Side-chain size and fit in a minibinder against ApaG

The target is ApaG, a small protein from Betaproteobacteria. Its binding site is a stretch of beta strands and adjoining loops, where hydrophobic side chains and glycines lie among charged and polar residues.

Target sequence: MSNSPLTVQVEPRFLADQSSAGDGIYTFSYTITVTNTATVPMQLIARRWVINDASGHTQEVKGLGVIGQQPLLAPGESFRYTSGCRLQAPSGTMHGSYFVVSEEGERFDVPVPMFVLEADADGAAGTRVLH

Starting binder, a helical protein of 83 residues: NEEEKIDKKLAKILYKILQKVFSKLFKLQNEDEEKHKKMAKKAYKIIEKLIKIYSKGGDRYKHPVKVLKAFKEAIEFVFPDDL

Here is the predicted structure of the unmutated complex.
Amino acid sequence: MSNSPLTVQVEPRFLADQSSAGDGIYTFSYTITVTNTATVPMQLIARRWVINDASGHTQEVKGLGVIGQQPLLAPGESFRYTSGCRLQAPSGTMHGSYFVVSEEGERFDVPVPMFVLEADADGAAGTRVLH
Amino acid sequence: NEEEKIDKKLAKILYKILQKVFSKLFKLQNEDEEKHKKMAKKAYKIIEKLIKIYSKGGDRYKHPVKVLKAFKEAIEFVFPDDL
């Protein structure tokens, strides 16, 4: 049986209009939906991200809350949010976890499996501009 | 029973207080990194003292202690090296 009280869905997107291949700036958004599948309320307290890009650069981000909130989710409730990151390469990966607490004081580490960040071929039309 | 009702009621009160403390910590993390760390350290020490106090009651305060430990661990999750 799963130990995780939340399910996590991630929808990454490349933001070409906020990117510049010439400056080595590749901007992505990721829209995350978390759903409380447990029978008691759960509060998302903190997150941790590990971000790797194809150039070998690694970032770790830790902090309280997500996008200005520490959502409290009733049973069956979902919370959807969009955040962003910037890479120095057109591709990379992210993975991490959420720190979650039930109203009863149970602590959970909710893993977010690795997902890929990749610049679109069309949005990175500059990929035809060979280096 | 009455002891169990008090135990769970106190845990709910502490949870709500800690939510407010963490909401303030959250706001500081983007405004002032030094104040954020200082307040987190202070909250951590207060939480440790409360855990010690309530743990003397054994199982009478098991839910308050569980709540306090969860939020102590939340601070450790964010600040693993500085507390």

Nothing here has been measured in the laboratory, and all structures and changes in binding are computed predictions.

From helix 1 of the binder, Tyr15 and Gln19 reach target Gln43, while Phe22, Phe26 and Gln29 gather around target Leu64. From helix 3, Ala70 rests on target Val101, and the binder's Glu73, Ala74 and Phe77 cover target Phe99. Each design is compared with the baseline, the best design so far, which at first is the starting sequence.

The first design carries Y15V, in helix 1, and is predicted to bind worse. Tyr15 hydrogen-bonds to target Gln43 and lies against target Ser102 and Glu103. Valine keeps only the Glu103 contact, probably because it is too short to span the patch.

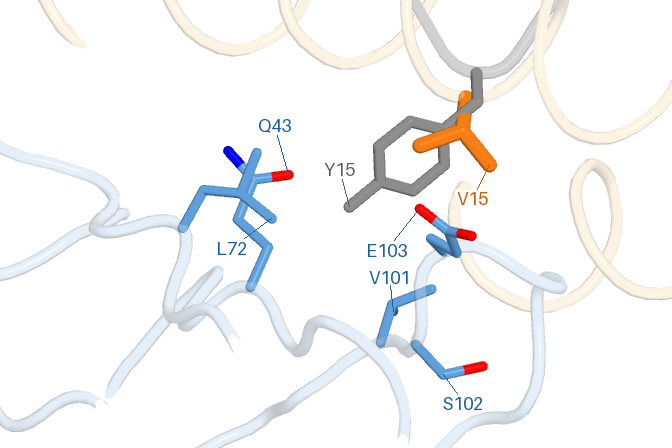
Y15V beside target Gln43, Ser102 and Glu103, with the old side chain in gray, the new one in orange and target residues in blue. Only one of the repeated predictions is pictured each time, with dashes for its possible hydrogen bonds; the description keeps to bonds found in a majority of the models.

E73Q, in helix 3, leaves predicted binding about the same, and the baseline stands. Glutamine fits against target Phe99 and Arg107 as glutamate does, but without a charge it forms no salt bridge to Arg107. That bridge appears to contribute little.

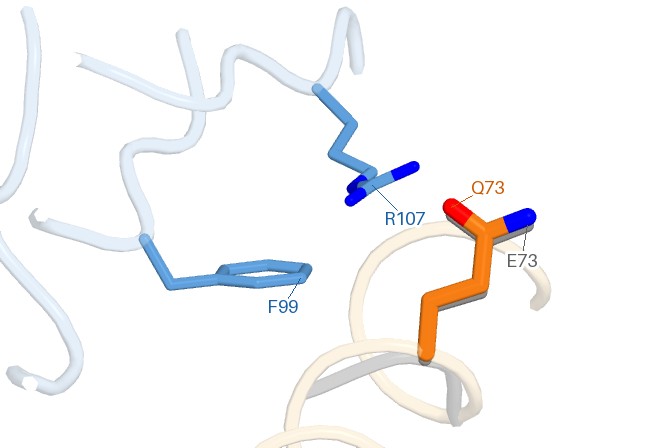
E73Q with target Phe99 and Arg107.

With Y15T, the design comes out behind in the prediction. Threonine has a hydroxyl, as tyrosine does, but holds it near the backbone. It loses the hydrogen bond to target Gln43 and only grazes Ser102 and Glu103. Contacts gained elsewhere, including binder Lys12 on target Glu103, evidently do not compensate.

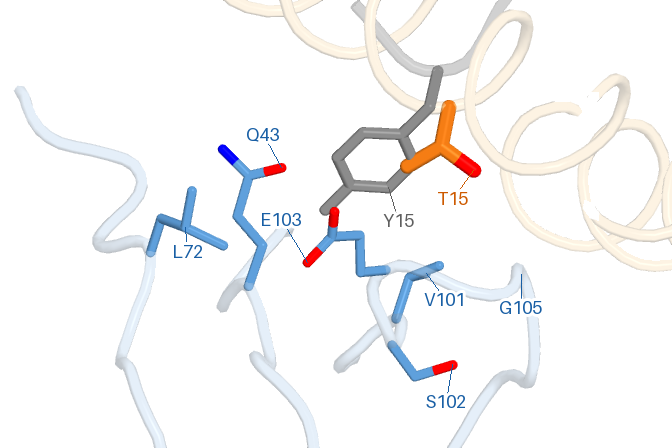
Y15T near target Gln43, Ser102 and Glu103.

The helix 3 mutation F71D is predicted to bind far worse. Phe71 only brushes target Ile45 and Val101, and the variant cannot be placed reliably on the target, so contacts do not explain the loss. The ring may support the binder's own hydrophobic core, where a charged aspartate would be costly.

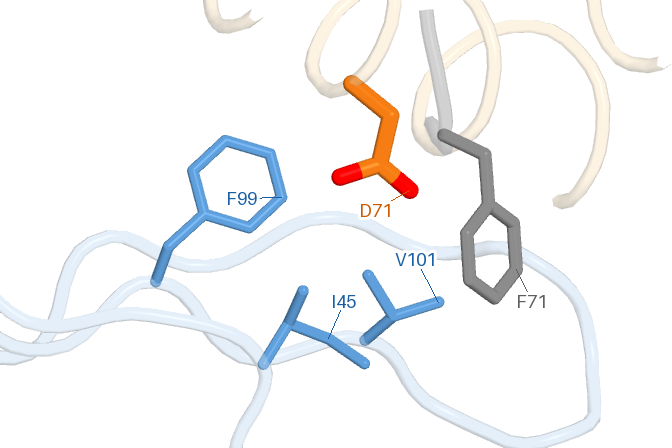
F71D superimposed on the baseline pose, with target Ile45, Phe99 and Val101.

Y15H falls behind the baseline in the prediction. Histidine preserves the hydrogen bond to target Gln43 and the contact with Glu103, but loses Ser102. As with valine and threonine, binder Lys66 also stops packing against target Glu106. Together, these mutations suggest that the hydrogen bond is insufficient and that tyrosine's larger ring matters.

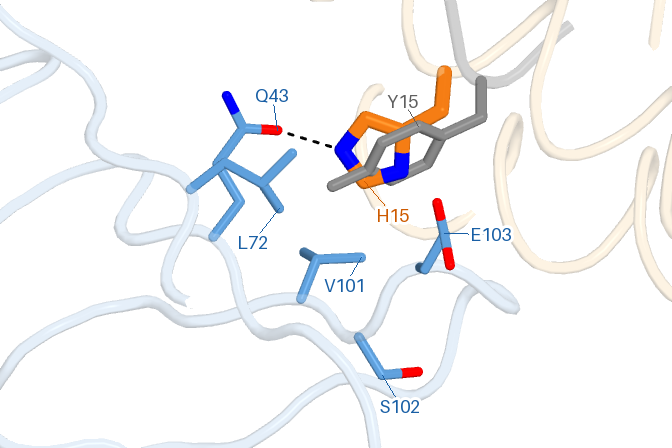
Y15H alongside target Gln43, Ser102 and Glu103.

V67H, in helix 3, comes out roughly level in the prediction and is not kept. Valine scarcely reaches target Glu104 and Gly105, whereas histidine lies against both and hydrogen-bonds to the backbone of Glu103 and Gly105. Meanwhile, target Gln43 loses its hydrogen bond with binder Tyr15 and its packing with binder Gln19, so gains and losses may cancel.

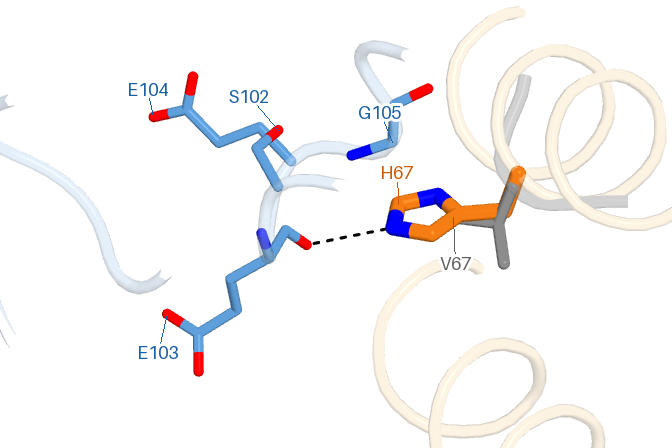
V67H next to target Glu103, Glu104 and Gly105.

A turn further along helix 3, A70L is predicted to bind worse. Alanine touches target Val101, and leucine extends to Gly105, Glu106 and Arg107 as well. However, binder Lys66 loses its packing on target Glu106, and binder Gln29 its packing on target Gly63. Leucine may be bulky enough to disturb how the binder sits.

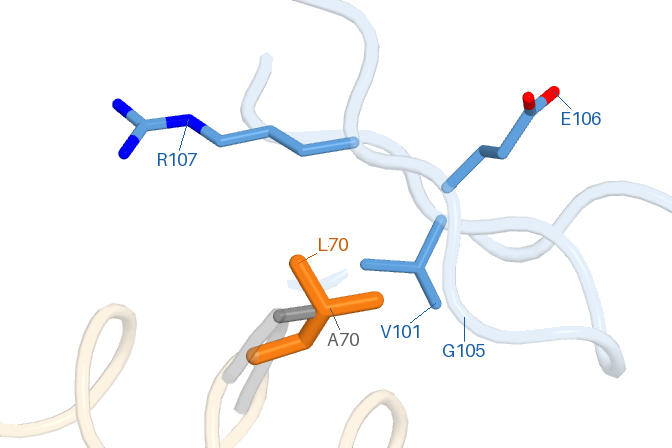
A70L among target Val101, Gly105, Glu106 and Arg107.

The prediction puts Q29M, in helix 1, behind the baseline. Gln29 rests on target Gly63 and Leu64 and hydrogen-bonds to the Leu64 backbone. Methionine makes only glancing contact with these residues and target Arg47. An exposed backbone group needs a polar partner, which probably explains the preference for an amide.

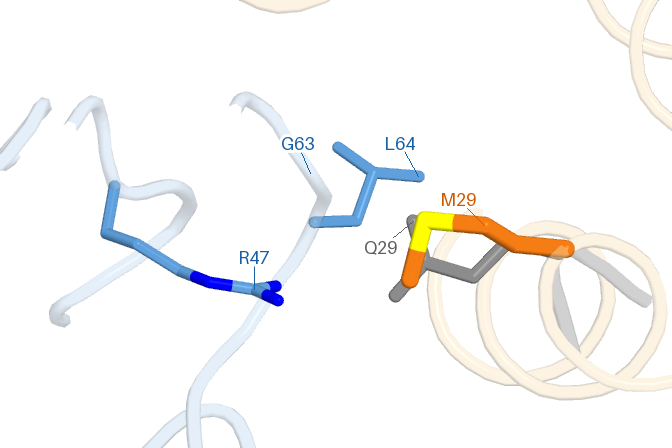
Q29M with target Arg47, Gly63 and Leu64.

F22S, in the same helix, is predicted to bind worse. Phenylalanine covers the hydrophobic target residues Ile45 and Leu64, while the small, polar serine hardly reaches Leu64 and Gln70. Binder Gln19 also loses its hydrogen bond and binder Gln29 its packing, suggesting that the ring helps seat the whole helix.

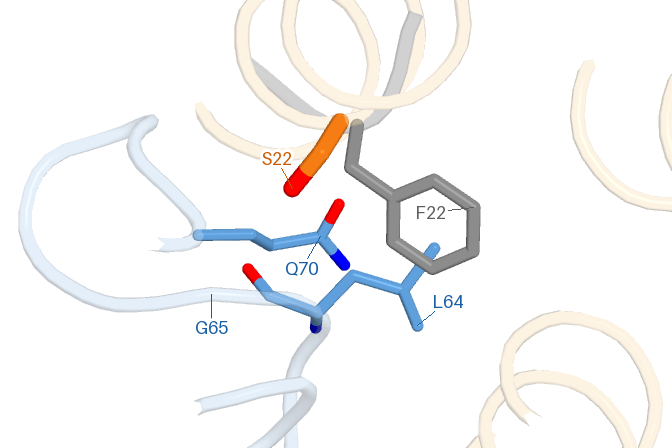
F22S near target Leu64, Gly65 and Gln70, with the old binder overlaid on the new pose.

The design with F77V, in helix 3, comes out behind in the prediction. Phe77 spreads across target Ala46, Arg47, Arg48 and Phe99. Valine keeps Phe99 and picks up target Lys62 but gives up the rest. A broad ring seems better suited to this surface, where even the arginines offer nonpolar stems.

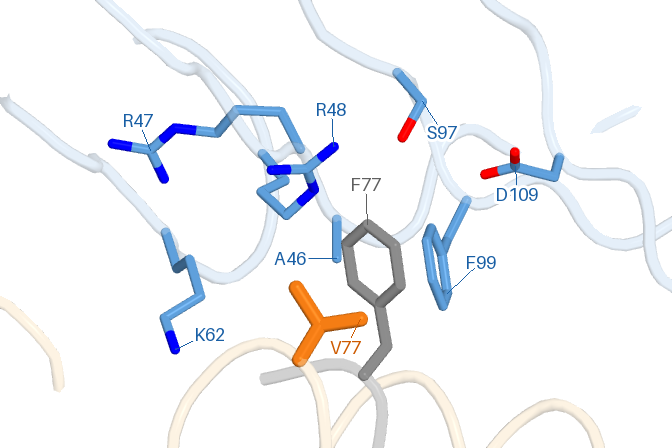
F77V amid target Ala46, Arg47, Arg48, Lys62 and Phe99.

A70V is predicted to bind better and becomes the baseline. Valine retains alanine's contact with target Val101 and adds Phe99, Gly105 and Arg107, while binder Tyr15 also comes to rest on Val101. Unlike leucine, valine engages Phe99 and leaves the packing of binder Lys66 and Gln29 intact. The space apparently suits a compact, branched side chain.

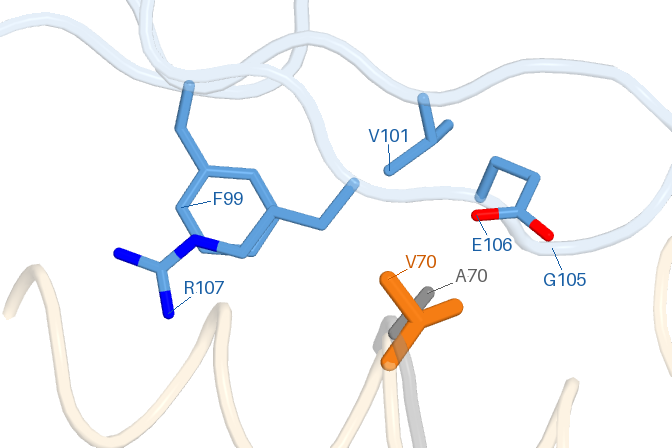
A70V beside target Phe99, Val101, Gly105 and Arg107.

Adding F26L, in helix 1, puts the design far ahead in the prediction, and the baseline now carries A70V+F26L. Phenylalanine contacts target Leu64 and the loop residues Gly65, Gly68, Gln69 and Gln70. Leucine keeps all but Gly65 and adds nothing, so the contacts alone do not explain the gain. It may settle against the loop with less strain than a rigid ring.

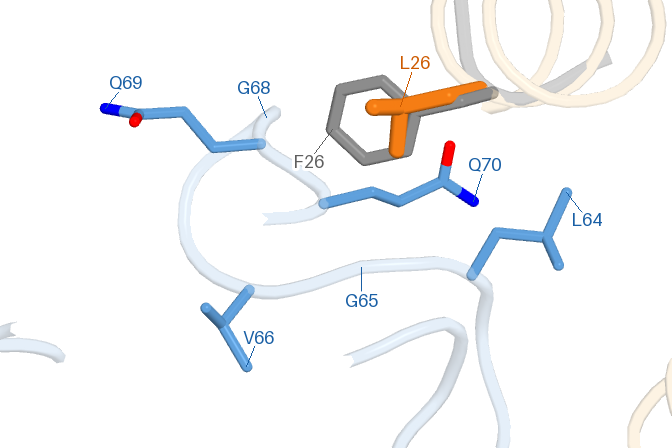
F26L with target Leu64, Gly65, Gly68, Gln69 and Gln70.

On this baseline, K16R makes no appreciable difference to predicted binding and is set aside. The mutation conserves a positive charge on helix 1, and neither side chain is in lasting contact with the target.

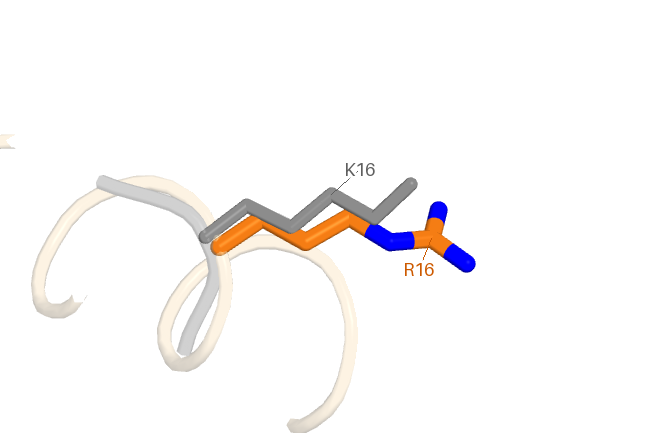
K16R, with no target residue near enough to show.

N30Q, also in helix 1, is predicted to bind about as well as the baseline and is not carried forward. Asparagine has no consistent partner on the target, and the longer glutamine only skims target Gly68, apparently too lightly to matter.

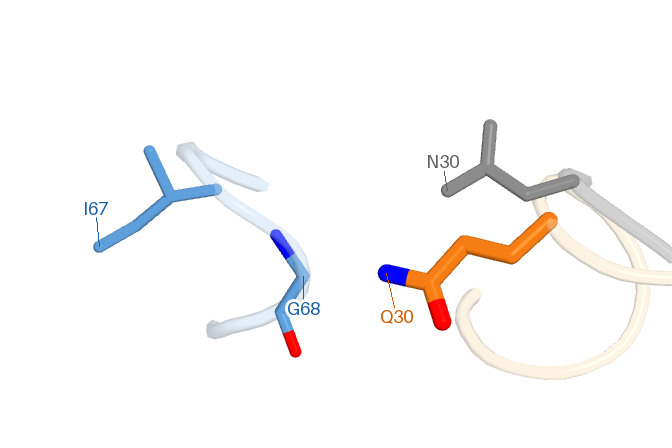
N30Q near target Ile67 and Gly68.

For I13K the prediction is essentially unchanged, so the baseline stays. Exchanging a hydrophobic side chain for a charged one is a large chemical change, but this helix 1 position engages the target with neither.

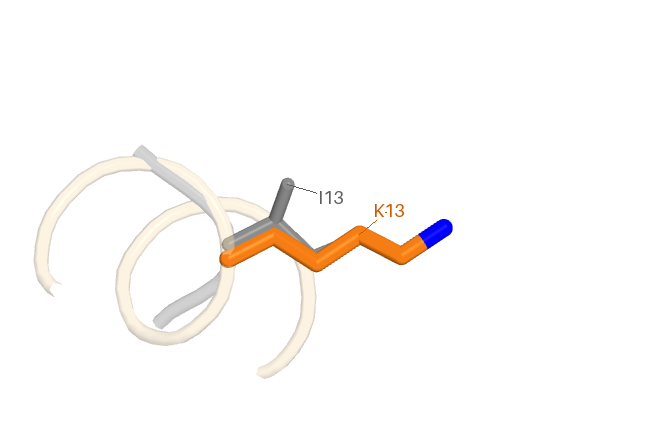
I13K, with no target residue close enough to appear.

L26W comes out far behind in the prediction. Tryptophan still touches target Leu64 and Gly68 but loses leucine's contacts with Gln69 and Gln70. Both aromatic residues tried here trail leucine by a wide margin, which supports the inference that this loop accommodates large rings poorly.

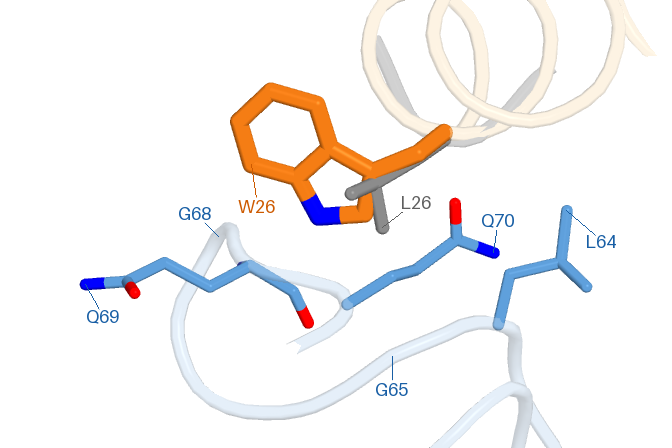
L26W beside target Leu64, Gly68, Gln69 and Gln70.

The best design overall is A70V+F26L, which is predicted to bind far better than the starting binder and has a confidently modelled interface.

Final sequence: NEEEKIDKKLAKILYKILQKVFSKLLKLQNEDEEKHKKMAKKAYKIIEKLIKIYSKGGDRYKHPVKVLKVFKEAIEFVFPDDL

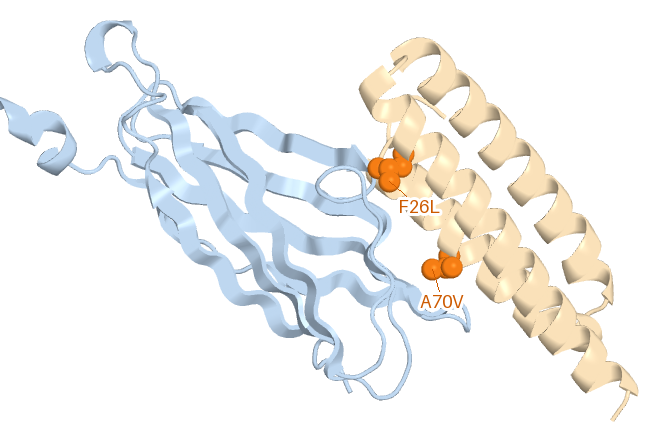
The final complex, with the target in pale blue, the binder in pale orange and the side chains of binder Leu26 and Val70 as orange spheres.

Against ApaG, the predictions favor hydrophobic side chains of well-matched size on two helices. On helix 1, these are Phe22 over target Ile45 and Leu64, and Leu26 against the target loop from Gly68 to Gln70. They are flanked by Tyr15, whose ring spans target Val101 to Glu103, and by Gln29, whose amide meets the backbone of target Leu64. On helix 3, the preference is for a compact Val70 between target Phe99 and Val101, an aromatic Phe77 across target Ala46 to Arg48 and Phe99, and Phe71, probably as structural support.

The predictions tolerate the mutations tried at binder positions 13, 16, 30, 67 and 73, even the loss of a salt bridge. They advise against smaller side chains at 15, 22 and 77, aromatic rings at 26, a nonpolar replacement at 29, anything as long as leucine at 70, and an acidic residue at 71.